Scientist: The target is the RNA-binding protein KhpA from Acidimicrobiia.

Target sequence: MSDAETTDPVVDEVVEDDAAAEGGEPAANAKSVLEYLVKQVVDDPEAVSVSTSEGRRGGIQLDVRVGEGDMGRVIGKRGRIAQSIRTVVRAAAVKDDTTVDIEFVD

Starting minibinder: MEESKEDEKEKLIEKFMKALERFVKALEEELADDDDDDDDDDDDDDKRAIRIIKRAVKPLVKFIKKIIES

Computed backbone of the complex, before any changes:
Amino acid sequence: MSDAETTDPVVDEVVEDDAAAEGGEPAANAKSVLEYLVKQVVDDPEAVSVSTSEGRRGGIQLDVRVGEGDMGRVIGKRGRIAQSIRTVVRAAAVKDDTTVDIEFVD
Amino acid sequence: MEESKEDEKEKLIEKFMKALERFVKALEEELADDDDDDDDDDDDDDKRAIRIIKRAVKPLVKFIKKIIES
């Protein structure tokens, strides 16, 4: 009774099922790459989460949240880490034929 | 259009590899800033650098291959 419904409905259902049911998952590849990179850089990977939302010009916006004190690690000196993450994620997004914008949210 | 698809695939891989190389260099620069230190603090920084690079590079290569193939 408890395992079948309660385990994943909040996280997987919202992010995956709505988008996948109709025409594929826009920016799913970019989201996976972004989440992975951020988790490798931070001190607490368990606190990392990425949320998908609609961007302003029909693209996709990915909001990245990290644990306390990890934001500086993700951004890096002069923003070099964040810039590199954006470049890699945008390269992955080319396959999706979509534009992604990455925001690091406090 | 068949040649276009293979050209596009190769260009995607190359673009991703360049982006990944820039990411690795950015990580190395973060760690290299401590070249002025004594010899003992290198354990944490060196291990962190190696861990980040290894953890990021291999799976990203696999991931981009899956993206291109699908």
């Amino acid at each position: 009774m408890s395992d079948a419904e309660t385990t994943d409905p909040v996280v997987d259902e919202v992010v995956e099922d709505d988008a996948a049911a109709e025409g594929g998952e826009p920016a799913a590849n970019a989201k996976s790459v972004l989440e992975y990179l951020v988790k490798q850089v931070v001190d607490d990977p368990e606190a990392v989460s990425v949320s998908t939302s609609e961007g302003r010009r029909g693209g996709i916006q990915l909001d990245v949240r990290v644990g306390e004190g990890d934001m500086g690690r993700v951004i890096g000196k002069r923003g070099r880490i964040a810039q590199s993450i954006r470049t890699v994620v945008r390269a992955a997004a080319v396959k999706d034929d979509t534009t992604v914008d990455i925001e690091f949210v406090d | 259009m068949e040649e276009s698809k293979e050209d596009e695939k190769e260009k995607l891989i190359e673009k991703f590899m360049k982006a990944l190389e820039r990411f690795v260099k950015a990580l190395e620069e973060e760690l290299a800033d401590d070249d002025d230190d004594d010899d003992d603090d290198d354990d944490d920084d060196d291990k962190r650098a190696i861990r980040i690079i290894k953890r990021a590079v291999k799976p990203l290569v696999k991931f981009i291959k899956k993206i291109i193939e699908s």

All structures and binding effects here are computed predictions, not laboratory measurements.

The first trial changes the binder's second helix: Ala49 to Arg, Ile64 to Phe and Ile68 to Val. Ala49 has no stable partner, Ile64 touches target Ala92, and Ile68 grazes target Lys95. Is the predicted binder better, worse or equivalent?

Colleague: Far better, so it becomes the parent, the design that trials build on. Arg49 forms a salt bridge with target Asp43 and a hydrogen bond to target Val41's backbone, despite lying against target Arg73. Phe64 and Val68 rest on target Ala92 and Lys95, respectively. The new polar links may help, though no replacement is isolated.

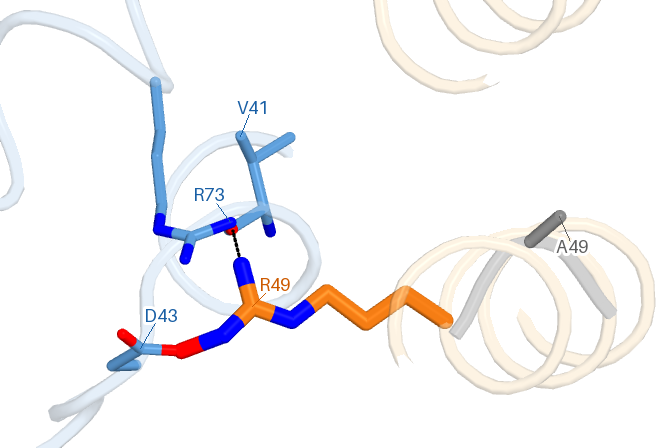
Ala49 to Arg, with the old side chain gray, the new one orange, and target Val41, Asp43 and Arg73 blue. In every panel, a dashed line is a polar contact in that particular model; some don't hold up in repeat predictions, and the text doesn't count them.

Scientist: In the first helix, Phe16 covers target Val33, Val88, Ala91 and Ala92, while Phe23 covers target Leu37, Val41, Ser84 and Ile85. Is Phe16 to Gln with Phe23 to Trp a downgrade?

Colleague: Yes, a large predicted downgrade, with no reliable bound arrangement. Glutamine may be too polar for this greasy surface, and tryptophan too bulky.

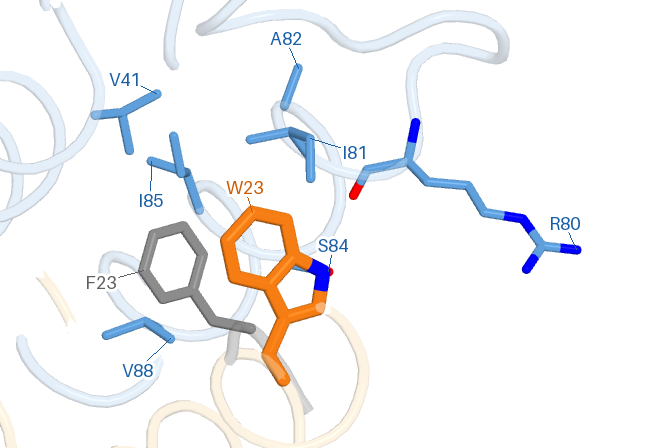
Phe23 to Trp, overlaid on the parent's pose, near target Val41, Ser84 and Ile85.

Scientist: Binder Arg22 grazes target Ser84. Glu30 touches target Gly76, Lys77 and Ile81, hydrogen-bonding to the lysine's backbone. Is Arg22 to Tyr with Glu30 to Arg expected to increase affinity?

Colleague: No; a decrease is expected. Tyr22 settles against target Ser84, but Arg30 only brushes target Lys77. The lost hydrogen bond and a positive charge beside this basic loop are likely costs.

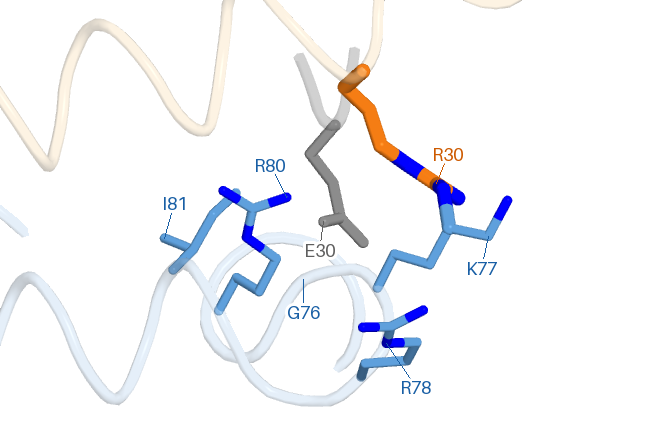
Glu30 to Arg near target Gly76, Lys77 and Ile81.

Scientist: Evaluate Leu20 to Trp, Arg22 to Thr, Ala26 to Ser and Phe64 to Pro. Leu20 touches target Val88 and Phe64 target Ala92, while the others skim the target around Ser84. Better, worse or equivalent?

Colleague: Far worse, as modelled. Trp20 reaches target Tyr36 and Leu37, and Ser26 hydrogen-bonds to target Ser84, but Pro64 disengages and binder Ile53, Ala56 and Leu60 lose contacts. Proline may distort the second helix.

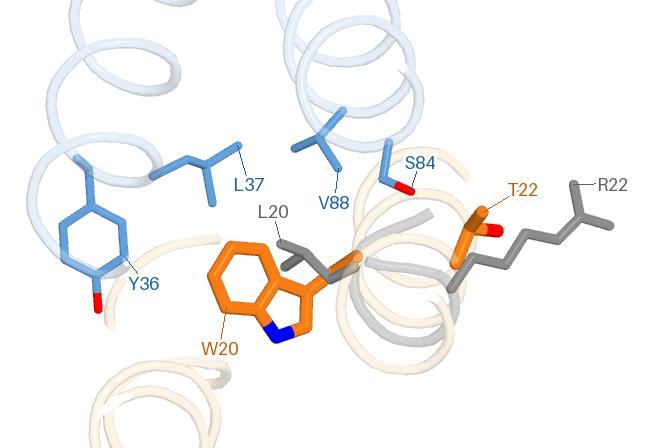
Leu20 to Trp and Arg22 to Thr, with target Tyr36, Leu37, Ser84 and Val88.

Scientist: Take Glu30 to Arg, Ile53 to Thr, Ala56 to Lys and Phe64 to Val. On the target, the originals respectively touch the Lys77 loop, Gln40 and Val41, Tyr36 and Gln40, and Ala92. Should this count as a downgrade?

Colleague: Yes, a large one is predicted. Thr53 and Val64 lose their partners, and Lys56 hardly reaches target Gln40. Arg30 hydrogen-bonds to target Arg73's backbone but sits near its like charge. Thinner packing and repulsion probably both contribute.

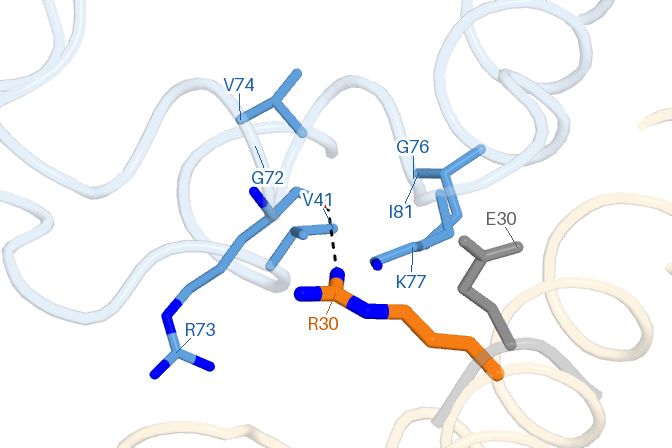
Glu30 to Arg near target Arg73, Gly76 and Lys77.

Scientist: Should Arg22 to Leu with Val68 to Lys raise affinity? Arg22 skims target Ser84, and Val68 leans on target Lys95.

Colleague: No; a decrease is expected. Leu22 remains marginal, Lys68 finds no lasting partner, and binder Phe63 leaves target Ser32 and Val33. The new lysine may be repelled by target Lys95.

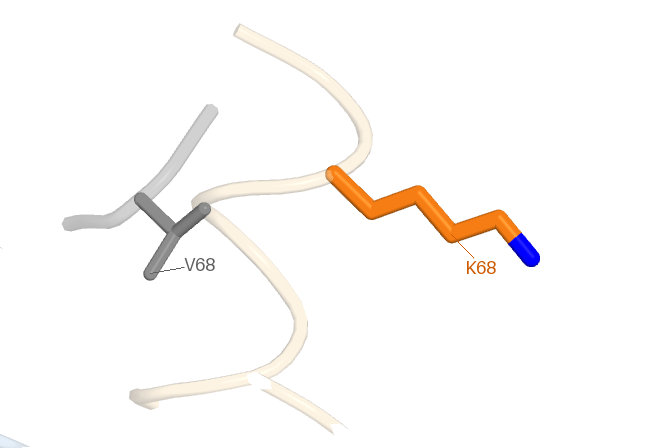
Val68 to Lys, with the old binder overlaid on the new pose and no target residue close enough to draw.

Scientist: Binder Phe23 occupies the patch around target Leu37 and Ile85, and Leu27 touches target Ile81. Is Phe23 to Ile with Leu27 to Ala better, worse or equivalent?

Colleague: Far worse in the prediction, which yields no trustworthy placement. Both side chains shrink, probably leaving the hydrophobic surface poorly covered.

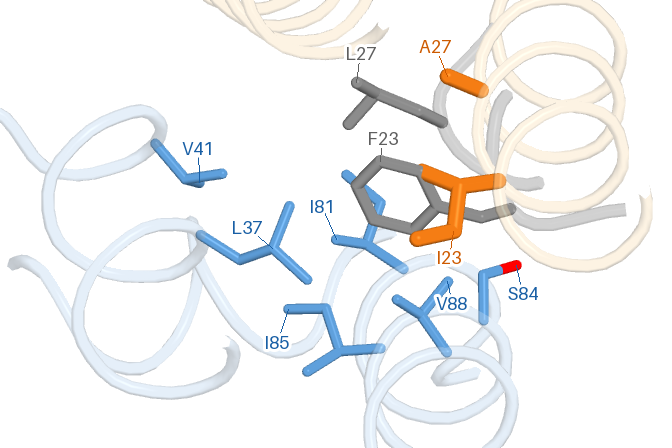
Phe23 to Ile and Leu27 to Ala, with target Leu37, Val41, Ile81 and Ile85.

Scientist: Is combining Leu12 to Ile, Phe23 to Val and Phe64 to Tyr a downgrade? Leu12 meets target Val94, Phe23 that same patch, and Phe64 target Ala92.

Colleague: Yes, a predicted downgrade. The binder shifts, with Val23 on target Ser84, Thr87 and Val88, and Ile12 on target Lys95. Tyr64 hydrogen-bonds to target Ala92's backbone, but binder Ala19 and Leu27 lose packing. Valine may be too small to hold the original position.

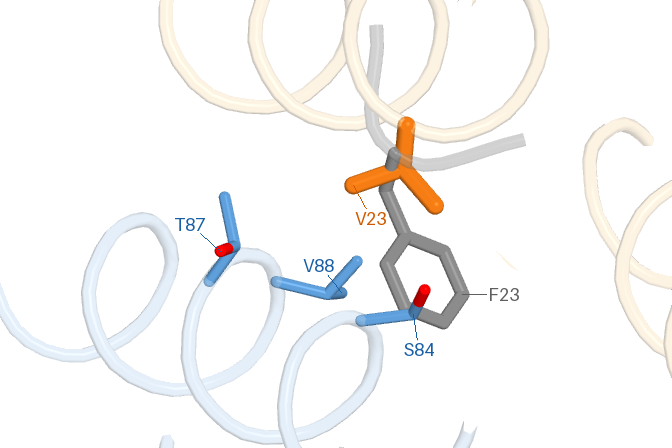
Phe23 to Val, with the old binder overlaid on the new pose, near target Ser84, Thr87 and Val88.

Scientist: Binder Ala19 sits against target Thr87 and Val88, and Val68 against target Lys95. Is Ala19 to Asn with Val68 to Tyr expected to increase affinity?

Colleague: No; a large decrease is expected, and no dependable complex emerges. Asparagine may not fit alanine's close quarters, though tyrosine could share the blame.

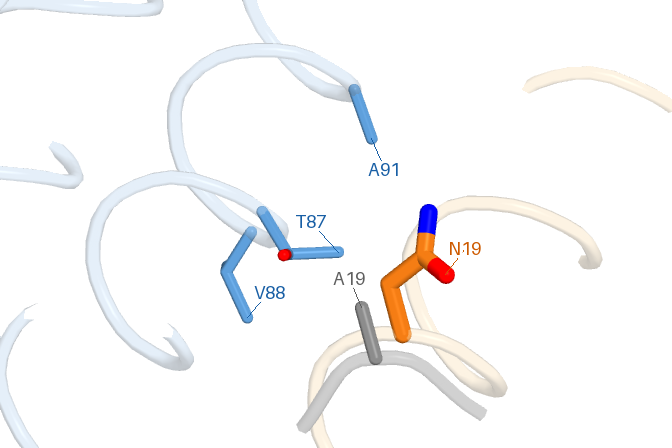
Ala19 to Asn near target Thr87, Val88 and Ala91.

Scientist: Evaluate Leu27 to Met, Arg49 to Asn, Ile53 to Arg and Leu60 to Met. On the target, Leu27 touches Ile81, Arg49 pairs with Asp43, Ile53 meets Gln40 and Val41, and Leu60 covers Val33, Tyr36 and Leu37.

Colleague: A worse binder is predicted. Asn49 loses the salt bridge, Met60 loses target Leu37, and Met27 moves to target Val41. Arg53 hydrogen-bonds to target Gln40's backbone but approaches target Arg73. The losses plausibly outweigh that bond.

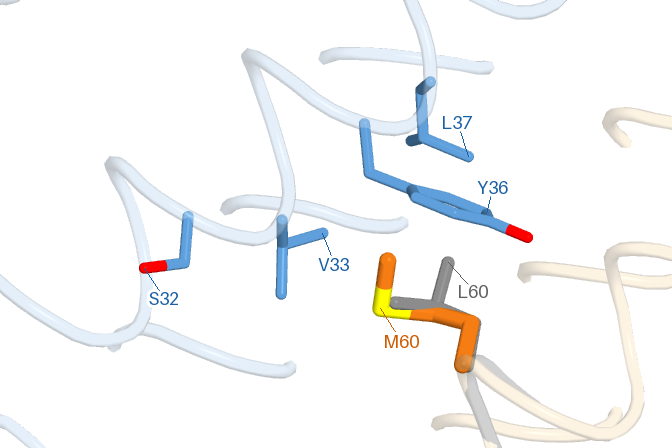
Leu60 to Met near target Val33, Tyr36 and Leu37.

Scientist: Consider Ala19 to Arg, Phe23 to Met, Glu29 to Tyr and Ala56 to Leu. The alanines touch target Thr87, Val88, Tyr36 and Gln40, Phe23 fills its hydrophobic patch, and Glu29 pairs with target Arg80. A downgrade?

Colleague: Yes, a severe predicted downgrade, with the binder's placement uncertain. Enlarging both alanines may crowd the interface, and tyrosine cannot keep the salt bridge.

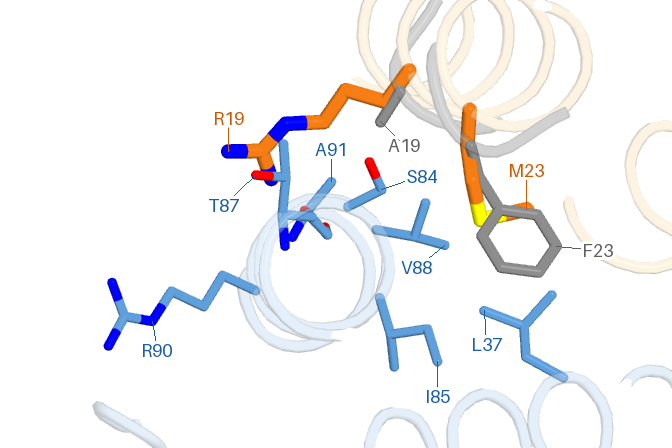
Phe23 to Met and Ala19 to Arg, overlaid on the parent's pose, near target Leu37, Ile85, Thr87 and Val88.

Scientist: Should Glu30 to Trp, Arg49 to Leu and Ala56 to Phe increase affinity? The originals engage the target's Lys77 loop, Asp43, and Tyr36 with Gln40, respectively.

Colleague: No; a steep decrease is expected, without a credible docking. Removing polar links while adding bulk at a close contact probably spoils the fit.

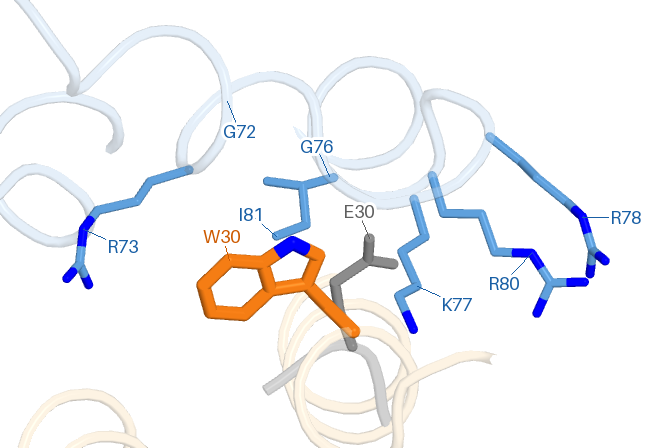
Glu30 to Trp near target Gly76, Lys77 and Ile81.

Scientist: Evaluate Phe23 to Trp, Glu30 to Lys and Ala56 to Met, at the binder's contacts with the target's Leu37 patch, Lys77 loop and Tyr36. Better, worse or equivalent?

Colleague: Far worse by prediction, with no clear binding mode. Crowding and charge repulsion are both plausible, but cannot be separated here.

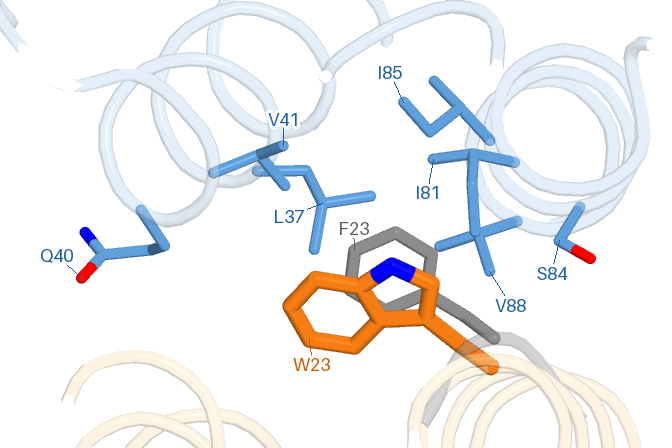
Phe23 to Trp, overlaid on the parent's pose, near target Leu37, Val41 and Ile85.

Scientist: In the binder's second helix, Pro59 grazes target Tyr36 and Val61 has no regular partner. Is Pro59 to Asn with Val61 to Tyr a downgrade?

Colleague: No, a predicted upgrade, and both enter the parent. The contacts don't explain it: neither position gains any, and binder Asp34 and Phe63 lose theirs. Replacing proline and a branched valine might steady the helix.

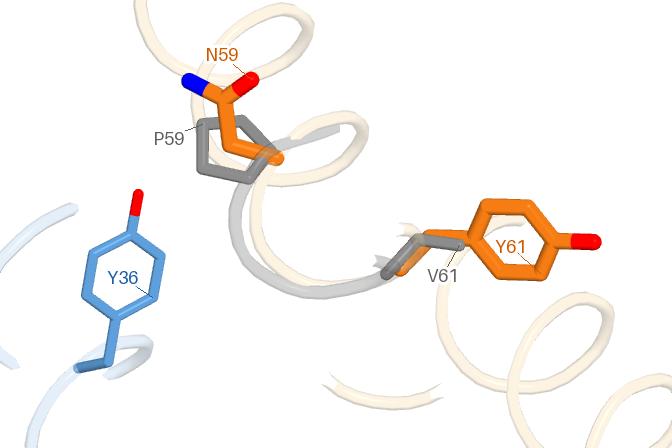
Pro59 to Asn and Val61 to Tyr, with target Tyr36.

Scientist: Are Phe23 to Gln, Leu27 to Asp and Glu30 to Lys expected to raise affinity? Phe23 retains its patch, Leu27 now touches target Val41 and Ile81, and Glu30 holds target Gly76 and Lys77.

Colleague: No; a large decrease is expected, and the complex is unresolved. Polar groups probably suit the hydrophobic surface poorly, while lysine would face a basic loop.

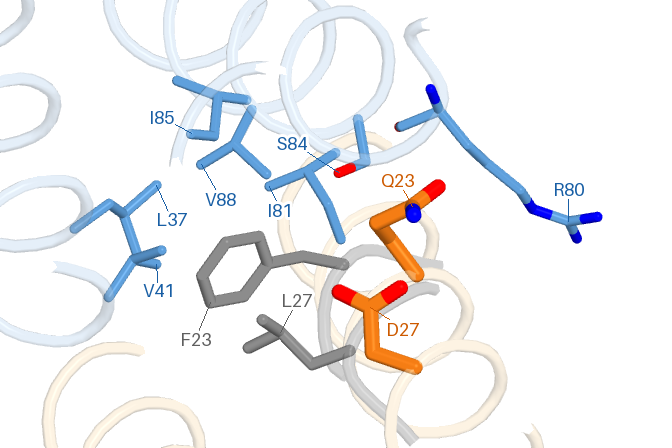
Phe23 to Gln and Leu27 to Asp, overlaid on the parent's pose, near target Leu37, Val41, Ile81 and Ile85.

Scientist: Evaluate Leu12 to Met, Glu30 to Gln and Asp33 to Gln. Leu12 lies on target Val94 and Lys95, Glu30 bonds to target Lys77's backbone, and Asp33 brushes that lysine.

Colleague: About equivalent, as computed, so the parent stays. Met12 keeps the packing, Gln30 keeps the hydrogen bond, Gln33 stays peripheral, and binder Asp34 regains its salt bridge with target Lys77. Position 30 apparently needs no negative charge.

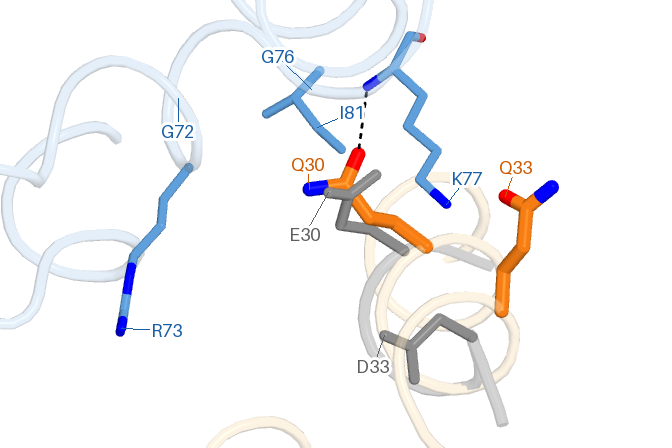
Glu30 to Gln and Asp33 to Gln near target Gly76, Lys77 and Ile81.

Scientist: Take Leu27 to Tyr, Glu30 to Asn, Phe63 to Ser and Ile67 to Leu. On the target, Leu27 touches Val41 and Ile81, Glu30 the Lys77 loop, and Ile67 Lys95, while Phe63 is unengaged. Is this a downgrade?

Colleague: No, a predicted upgrade, and all four carry forward. Asn30 hydrogen-bonds with target Lys77 and touches target Ile81, while Leu67 adds target Asn29. Tyr27 makes only glancing contact, Ser63 stays free, and Arg49 loses its bond to target Val41. A closer fit at the loop may contribute.

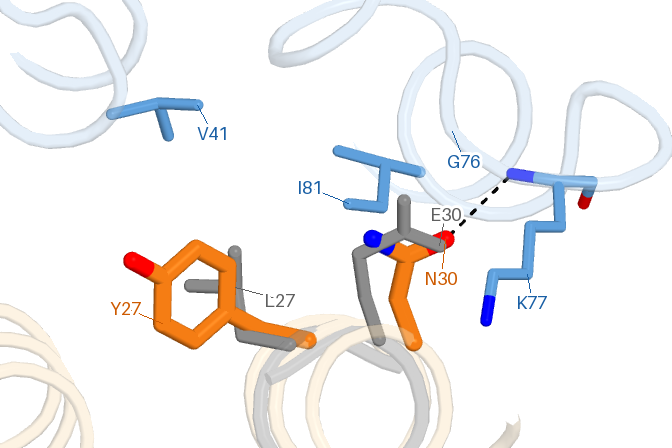
Glu30 to Asn and Leu27 to Tyr, with target Val41, Gly76, Lys77 and Ile81.

Scientist: Should Asp37 to Glu, in the binder's loop, with Lys66 to Arg, in its second helix, increase affinity? Neither original consistently touches the target.

Colleague: No; essentially no change is expected, and the parent stays. Both remain unengaged, though binder Ile53 loses target Val41. Keeping the same charges away from the interface probably changes little.

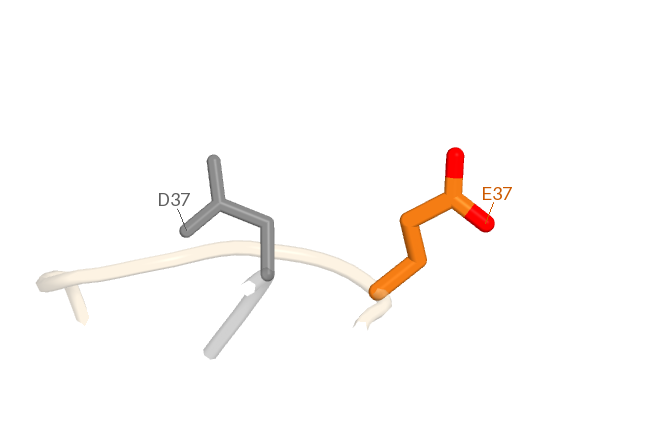
Asp37 to Glu, with no target residue close enough to draw.

Scientist: Evaluate Lys15 to Phe, Arg22 to Thr, Asn30 to Tyr and Leu67 to Asp. On the target, Lys15 touches Ala91, Arg22 grazes Ser84, Asn30 bonds to Lys77, and Leu67 meets Asn29 and Lys95.

Colleague: Roughly equivalent in the prediction, so none is kept. Phe15 adds target Thr87, Thr22 stays marginal, and Asp67 forms a salt bridge with target Lys95. Tyr30 gives up hydrogen bonding and lies against target Arg73, Gly76 and Ile81. Gains and losses may cancel.

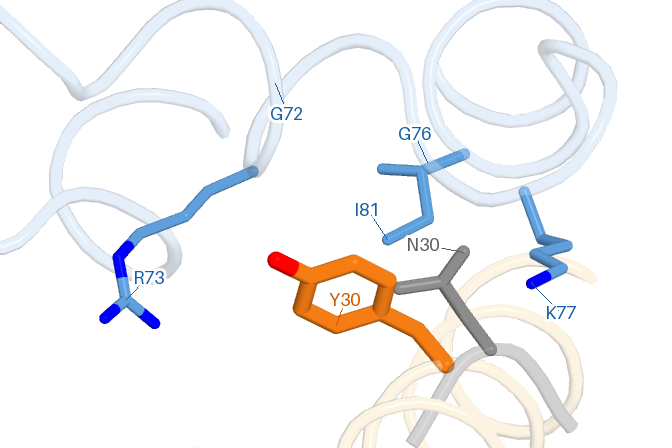
Asn30 to Tyr near target Arg73, Gly76, Lys77 and Ile81.

Scientist: Which design is best overall?

Colleague: The current parent, predicted to be far better than the start. It carries Tyr27, Asn30, Arg49, Asn59, Tyr61, Ser63, Phe64, Leu67 and Val68.

Final sequence: MEESKEDEKEKLIEKFMKALERFVKAYEENLADDDDDDDDDDDDDDKRRIRIIKRAVKNLYKSFKKLVES

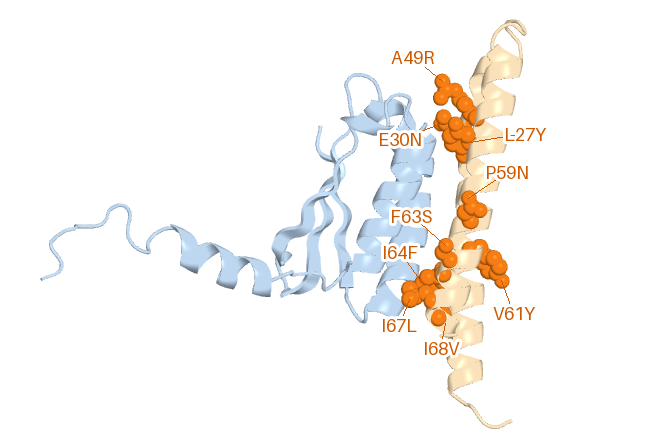
The final complex, with the target pale blue, the binder pale orange, and side chains that differ from the start as orange spheres.

Scientist: What does this target want from a binder?

Colleague: The predictions favor a hydrophobic face against the target's helices, built from binder Leu12, Phe16, Leu20, Phe23, Ile53, Leu60, Phe64 and Leu67, with small alanines at 19 and 56. Every variant replacing Phe23 or either alanine fares worse, although always alongside other replacements.

At the edges, they favor Arg49 pairing with target Asp43, an acidic Asp34 near target Lys77, and a neutral or acidic hydrogen-bonding residue at binder position 30. They argue against positive charge at 30, bulk at 19 or 56, proline within the second helix, and smaller or polar residues in the hydrophobic center.